# Side-chain changes in a minibinder against an Hsp90 ATPase activator homologue

The target is Activator of Hsp90 ATPase homologue 1/2-like C-terminal domain-containing protein.

Target sequence: MVQKTKVNAPEGKQELTIIRDFDLPVVLVYKAYTEAEFVAQWMGTTVLKLENRNHGSYAFETSHEGQVMFKANGTIHKVIPDQEIVRTFEMEGMAMGVQLEFLHFEKVSHDKSKLTIQIVYKSEKHRAEQLKLPFAYGLNRAHDKLEEILTDVK

Starting binder sequence: MKSPLQREFERLLRRVMRGKGEPPPTEAEFEMLYEGFLDFREILEVFDTPPSIRRAMLKLLIMALGPPFFLPD

Here is the predicted structure of the unmutated complex.
């Protein structure tokens, strides 16, 4: 199984880096992360709010058969359109706690782009709790869905 | 030999993948996801009212496989 989304988690650190190449223009990858309709589709979640602006906030809620399974929220410190988002993220009630995320969107060519996400946790122990879960597997599947959905937008 | 808990998880995993239109899980996928479930279950046990075993399985599988989430017969 080839996994295009890669996670680099150096031993002894409280941070990790996620890297994914997309066969999409960078503008579309940025839209996928910042427009509620796209976020809802590729993440399979309900977007309660998404204020993609400096000092905005966001909240997601994932349900199954009428029951809330996950809730996530965060604040956006800074956005640079098509280039960068700096935000917090927290999956509510989970051991990882709040994390700081630096999302960098890079144009590679008119139809190819690279997403790099640096995540900083509260401590090495908080990152260790994240690494116990199959989140890289799940994120890669979500990124594949993102690419599929946005390819159909052309 | 799979335990009763492993068999229950495998049955649910196979149903989820069938509902998503995907082939059955490989042995490696089963092992990775089941270990993730055991770790996730330990994480959840620190809460005053932890979810049922089935609910914990579903939460792990939503995290790993993503919606849409259908459970065919």
């Amino acid at each position: 199984m080839v996994q295009k989304t890669k996670v680099n988690a150096p031993e002894g650190k409280q941070e990790l880096t996620i890297i994914r190449d997309f066969d999409l223009p960078v503008v579309l990858v940025y839209k996928a992360y910042t427009e509620a309709e796209f976020v809802a589709q590729w993440m399979g979640t309900t977007v309660l709010k998404l204020e993609n602006r400096n000092h905005g906030s966001y909240a997601f809620e994932t349900s199954h058969e009428g029951q809330v399974m996950f809730k996530a929220n965060g604040t956006i410190h800074k956005v640079i359109p098509d280039q960068e988002i700096v935000r917090t993220f927290e999956m509510e009630g989970m051991a990882m706690g709040v994390q700081l995320e630096f999302l960098h969107f890079e144009k590679v060519s008119h139809d190819k782009s690279k997403l790099t996400i640096q995540i900083v946790y509260k401590s090495e122990k908080h990152r260790a709790e994240q690494l116990k879960l199959p989140f890289a597997y799940g994120l890669n599947r979500a990124h594949d869905k993102l690419e599929e959905i946005l390819t159909d937008v052309k | 030999m799979k335990s009763p808990l492993q068999r229950e998880f495998e049955r649910l995993l196979r149903r989820v993948m069938r509902g998503k239109g995907e082939p059955p899980p490989t042995e490696a996928e089963f092992e990775m996801l089941y270990e993730g479930f055991l770790d996730f279950r330990e994480i959840l046990e620190v809460f005053d009212t932890p979810p049922s075993i089935r609910r914990a399985m579903l939460k792990l599988l939503i995290m790993a496989l993503g919606p849409p989430f259908f459970l065919p017969d």

Every structure and outcome here is a computed prediction, not a laboratory measurement.

## Helices 2 and 3 and the adjoining loops

Step 1 makes three changes in helix 2 of the binder: E29L, F40I and I43A. In the parent, the best design so far, E29 touches target M1 and hydrogen-bonds to target Y137, F40 rests on target M94 and L133, and I43 shares L133. Predicted affinity is much lower, and the starting design remains the parent. The variant cannot be placed reliably on the target. Smaller side chains may leave target L133 poorly covered, but the three effects cannot be separated.

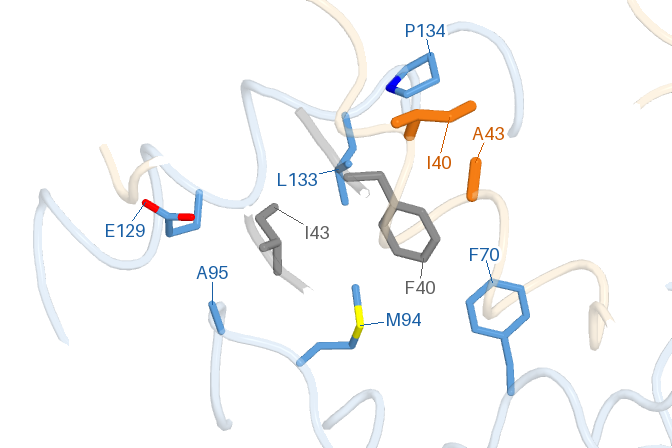
I43A and F40I, overlaid on the parent's pose near target M94 and L133, with old side chains gray, new ones orange and target residues blue. Here and below, any dashes link polar atoms that lie close in one sampled model; only those that persist from model to model count as bonds in the text.

Step 2 introduces P67E in the binder's C-terminal loop, where the proline lies against target G44. The change is predicted to impair binding severely and is dropped. No dependable binding mode emerges. Proline probably offers a rigid backbone and a compact nonpolar surface that a flexible, charged glutamate cannot supply.

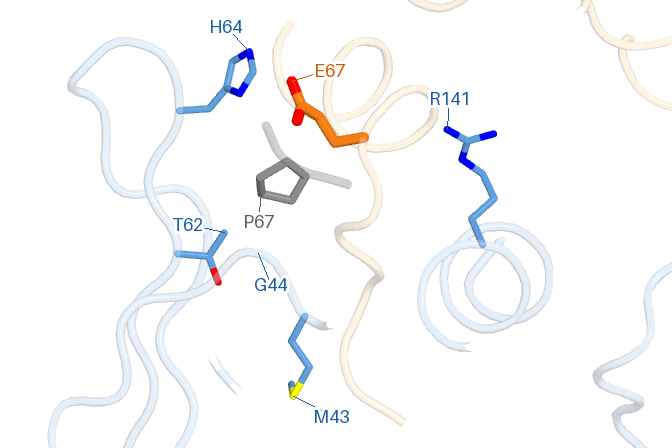
P67E beside target M43, G44 and T62.

Step 3 combines F47Q, L58F and K59V. Binder F47 touches target G93 from a loop. In helix 3, L58 grazes target H64 and M69, while K59 lies across target M69 and F70 and hydrogen-bonds to the M69 backbone. Predicted affinity is far lower, so the parent stands. F58 meets target H64, V59 retains only target M69, and Q47 has no stable partner. The binder shifts: E29 gains packing against target Y137, but R55, P67 and F69 lose theirs against target M69, G44 and H64, respectively. Extra bulk at position 58 may contribute to this displacement.

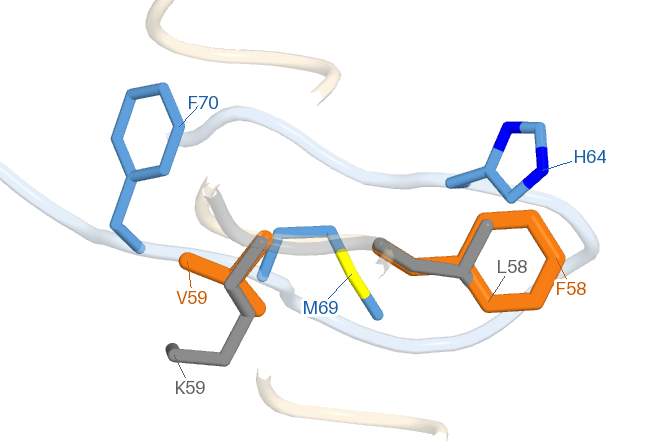
K59V and L58F with target H64, M69 and F70.

Step 4 applies A64Y, P67A and L71H. Binder A64, in helix 3, sits at the edge of contact with target P134, Y137, G138 and R141. P67 covers target G44, and L71 brushes target H64 and E65. The set is predicted to impair binding greatly and is discarded. The variant's placement is uncertain. Crowding by tyrosine and loss of proline rigidity are both plausible causes.

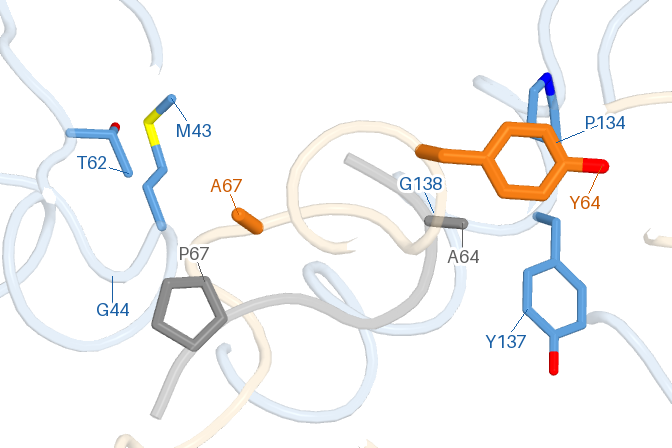
A64Y and P67A, overlaid on the parent's pose near target G44, P134, Y137 and G138.

In step 5, E29A, F47R and F69Y replace binder residues that touch target M1 and Y137, target G93, and target H64, respectively. Predicted affinity is much lower, and none is kept. Without a trustworthy pose, contacts cannot explain the result. F69Y adds only a hydroxyl, whereas the other changes both alter charge, but none is tested alone.

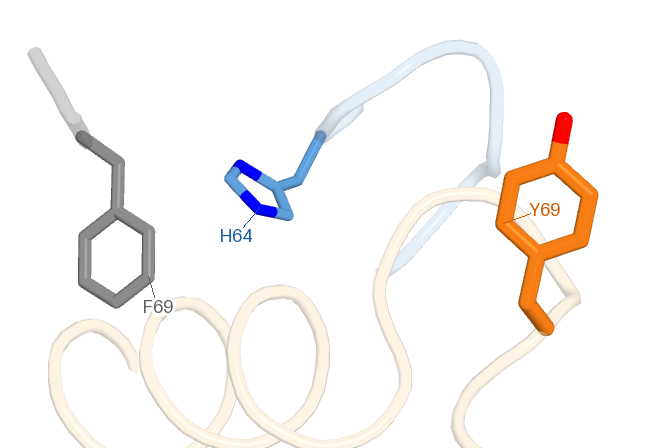
F69Y, overlaid on the parent's pose beside target H64.

Step 6 tests F40W, enlarging the helix 2 ring that lies on target M94 and L133. A large impairment of binding is predicted, and phenylalanine stays. W40 keeps target L133 but loses M94. Binder I43 also leaves L133, K59 loses its hydrogen bond, and F69 leaves target H64. The indole seems to fit this site poorly, disturbing contacts well beyond its own.

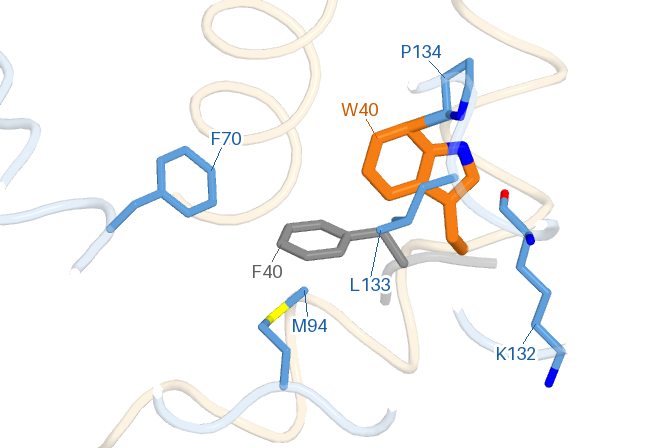
F40W among target F70, M94 and L133.

## Helix 3 and the target's M69, F70 and P134

Step 7 joins K59A, L60I and F69R. In the parent, K59 engages target M69 and F70, L60 touches target P134, and F69 meets target H64. Predicted affinity is far lower, and the parent is retained. No well-defined complex results. Shortening one side chain, adding β-branching within a helix and exchanging an aromatic ring for a charge could each contribute.

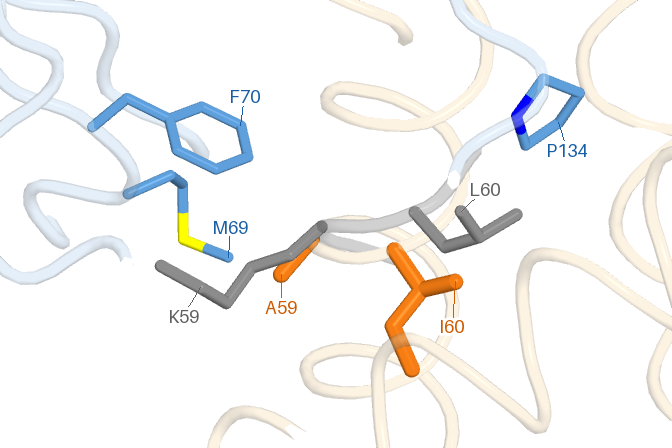
K59A and L60I near target M69, F70 and P134.

Step 8 makes E29G, K59L and L60F, altering the binder's contacts with target M1 and Y137, target M69 and F70, and target P134, respectively. Together they are predicted to impair binding strongly and are not carried forward. L59 and F60 keep their predecessors' packing partners, although L59 lacks the hydrogen bond, and G29 makes no lasting contact. Binder M63 and P67 gain target M91 and M43, and A64 forms a backbone hydrogen bond with target G138. Binder K20 moves away from the like charge of target R141, but M32 and L33 both lose target Y137. Uncovering that tyrosine may outweigh the gains.

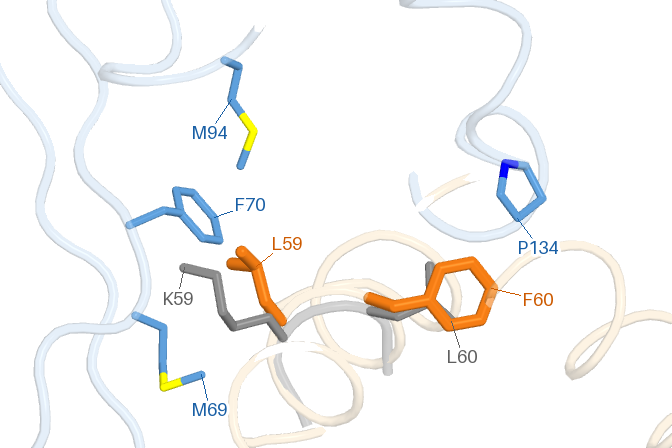
K59L and L60F with target M69, F70, M94 and P134.

## The surfaces around target R141 and L133

Step 9 introduces E22L, I43T and I62N. Binder E22 forms a salt bridge from its loop to target R141, I43 touches target L133, and I62 in helix 3 nestles among target H64, M69 and F70. With predicted affinity much lower, the set is rejected. The variant has no reliable docking position. Removing a charge pair and making two nonpolar contacts more polar are all possible costs.

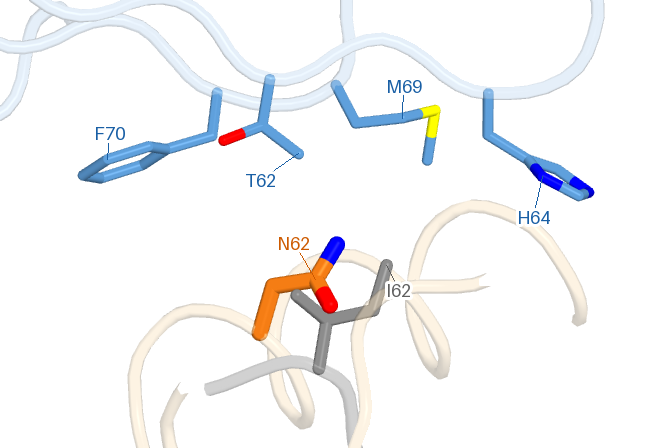
I62N near target H64, M69 and F70.

Step 10 combines E22D, M32S and P72D. Binder E22 pairs with target R141, M32 in helix 2 lies on target Y137, and P72 in the tail has no consistent partner. These changes are predicted to impair binding severely, so the parent is unchanged. The new contacts are unresolved. Aspartate keeps the charge but may lack the reach, and serine would offer the tyrosine little surface.

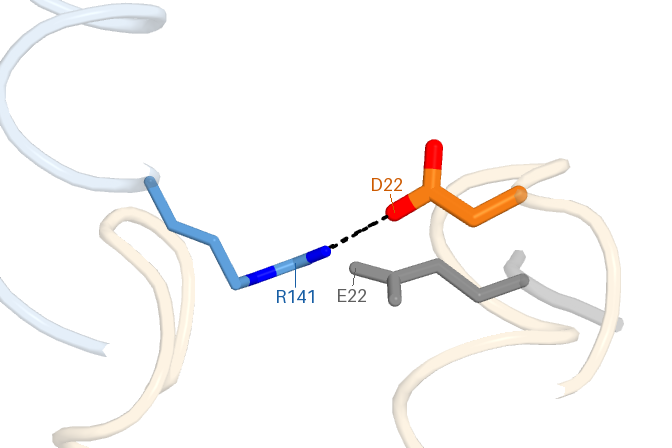
E22D beside target R141.

Step 11 isolates I43A, trimming the helix 2 side chain that meets target L133. Predicted affinity is far lower, and isoleucine is retained. The binder again has no credible placement, suggesting that nonpolar bulk here helps seat the helix. This change could suffice to explain step 1, though the other changes in that step may also do harm.

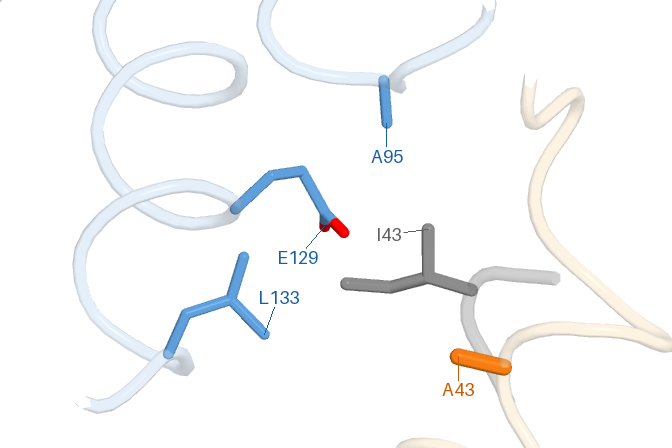
I43A, overlaid on the parent's pose near target A95, E129 and L133.

Step 12 applies F40E, K59S and L65M. Binder F40 contacts target M94 and L133, and K59 contacts target M69 and F70. L65, in helix 3, lies against target Y137 and R141, with its backbone hydrogen-bonded to R141. Binding is predicted to be greatly impaired, and all three are dropped. The bound arrangement is uncertain. A carboxylate on the nonpolar patch at position 40 is a likely liability, although its effect is not isolated.

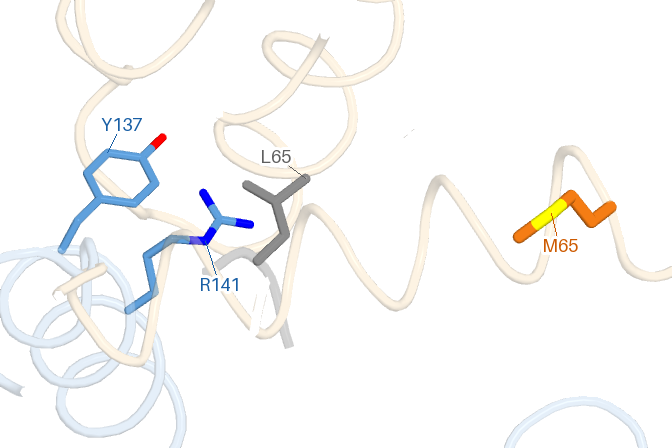
L65M, overlaid on the parent's pose beside target Y137 and R141.

## The target's G93–A95 loop and its surroundings

Step 13 makes L44N in helix 2, where the leucine has no persistent contact with the target. The change is predicted to improve binding, and this variant becomes the parent. N44 only grazes target G93 and M94, while binder K59 loses its hydrogen bond to the target M69 backbone. These contacts do not readily explain the gain, though a small amide may suit the loop's edge better than leucine.

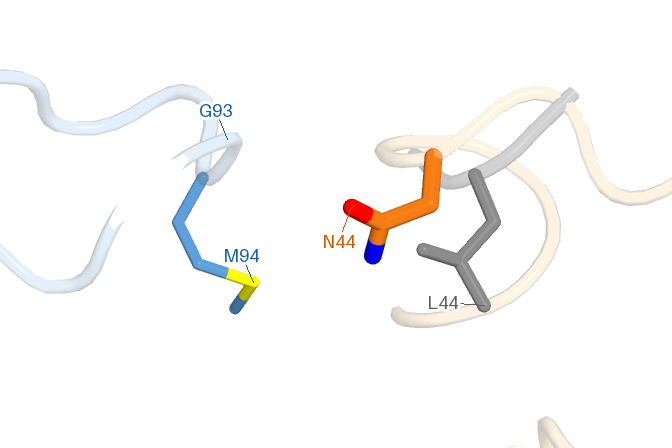
L44N near target G93 and M94.

Step 14 adds K2E, K59H and F70H to the new parent. Binder K2 and binder F70 lie in loops without regular target contacts, while K59 rests on target M69 and target F70. Predicted affinity is higher, and all three changes are carried forward. H59 touches target F70 and M94, whereas E2 and H70 remain unengaged. Binder I43 gains target E129, and N44 hydrogen-bonds to the target A95 backbone. Binder R55 exchanges its hydrogen bond to target Q67 for one to the M69 backbone, and L33 loses target Y137. The histidine ring may help by bridging two nonpolar residues, but the credit belongs to the set.

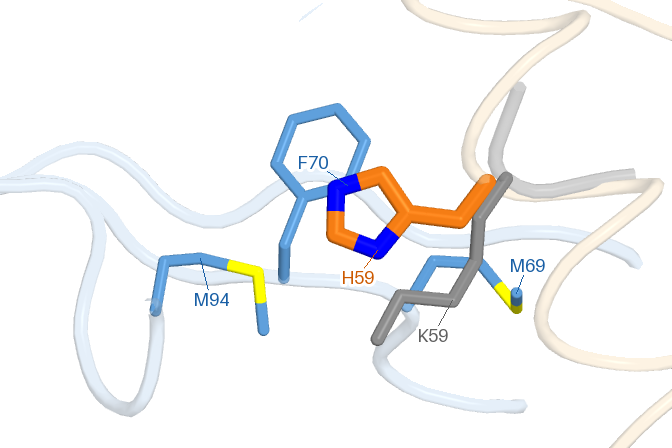
K59H with target M69, F70 and M94.

Step 15 tests D39A in helix 2, where the aspartate lies against target K132. Predicted affinity is essentially unchanged, so the parent keeps D39. Alanine still touches the lysine, binder L33 regains target Y137, and R55 loses its hydrogen bond to target M69. The negative charge appears dispensable, although these small shifts may offset one another.

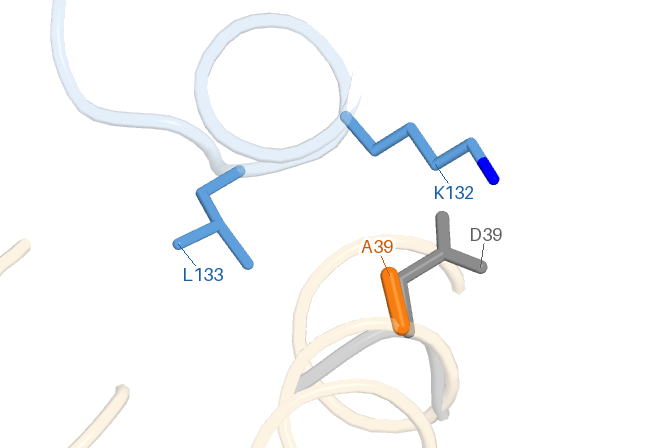
D39A beside target K132 and L133.

Step 16 introduces N44D at the asparagine that now touches target M94 and hydrogen-bonds to the target A95 backbone. The change is predicted to impair binding sharply and is rejected. D44 holds no stable contact, binder I43 loses target E129, and R55 loses its hydrogen bonds to the target V68 and M69 backbone. Binder L33 and H59 gain target Y137 and M69, respectively. Aspartate resembles asparagine in size, so the likely cause is its charge or its lack of a hydrogen-bond donor.

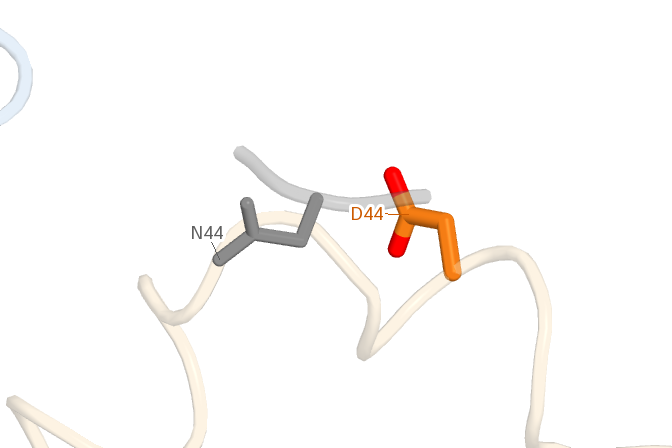
N44D, with the parent binder overlaid on the variant's pose and no target residue near enough to draw.

## The whole interface

The best design carries K2E, L44N, K59H and F70H. Its predicted affinity is much higher than that of the starting design, and its interface is modelled with confidence.

Final binder sequence: MESPLQREFERLLRRVMRGKGEPPPTEAEFEMLYEGFLDFREINEVFDTPPSIRRAMLHLLIMALGPPFHLPD

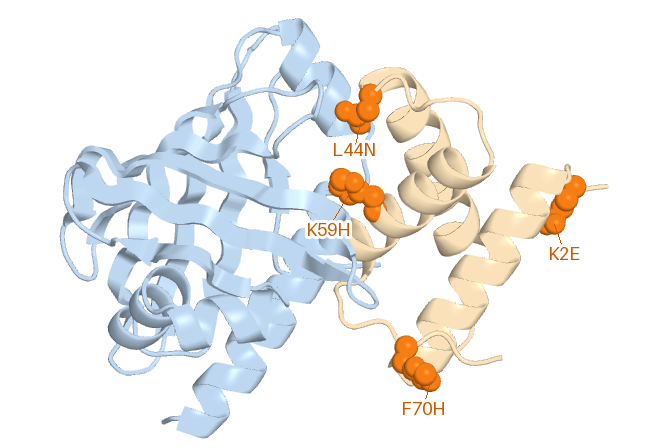
The final complex, with the target pale blue, the binder pale orange and side chains that differ from the start as orange spheres.

The predictions favor a closely fitted nonpolar interface supported by hydrogen bonds to the target's backbone. Single changes give the clearest preferences: phenylalanine at binder position 40 against target M94, isoleucine at 43 against target L133, a neutral amide at 44 beside target A95, and proline at 67 against target G44. Position 39 tolerates loss of its charge.

Combined changes give weaker support for histidine at 59 between target F70 and M94, aliphatic side chains at 60, 62 and 65, and phenylalanine at 69 against target H64. They also favor keeping binder E22 paired with target R141, and binder E29 and M32 on target Y137. Binder R55 hydrogen-bonds to the target strand at V68 and M69 but is untested.

The predictions argue against enlarging the ring at 40, trimming 43 to alanine, and placing an acidic side chain at 44 or 67.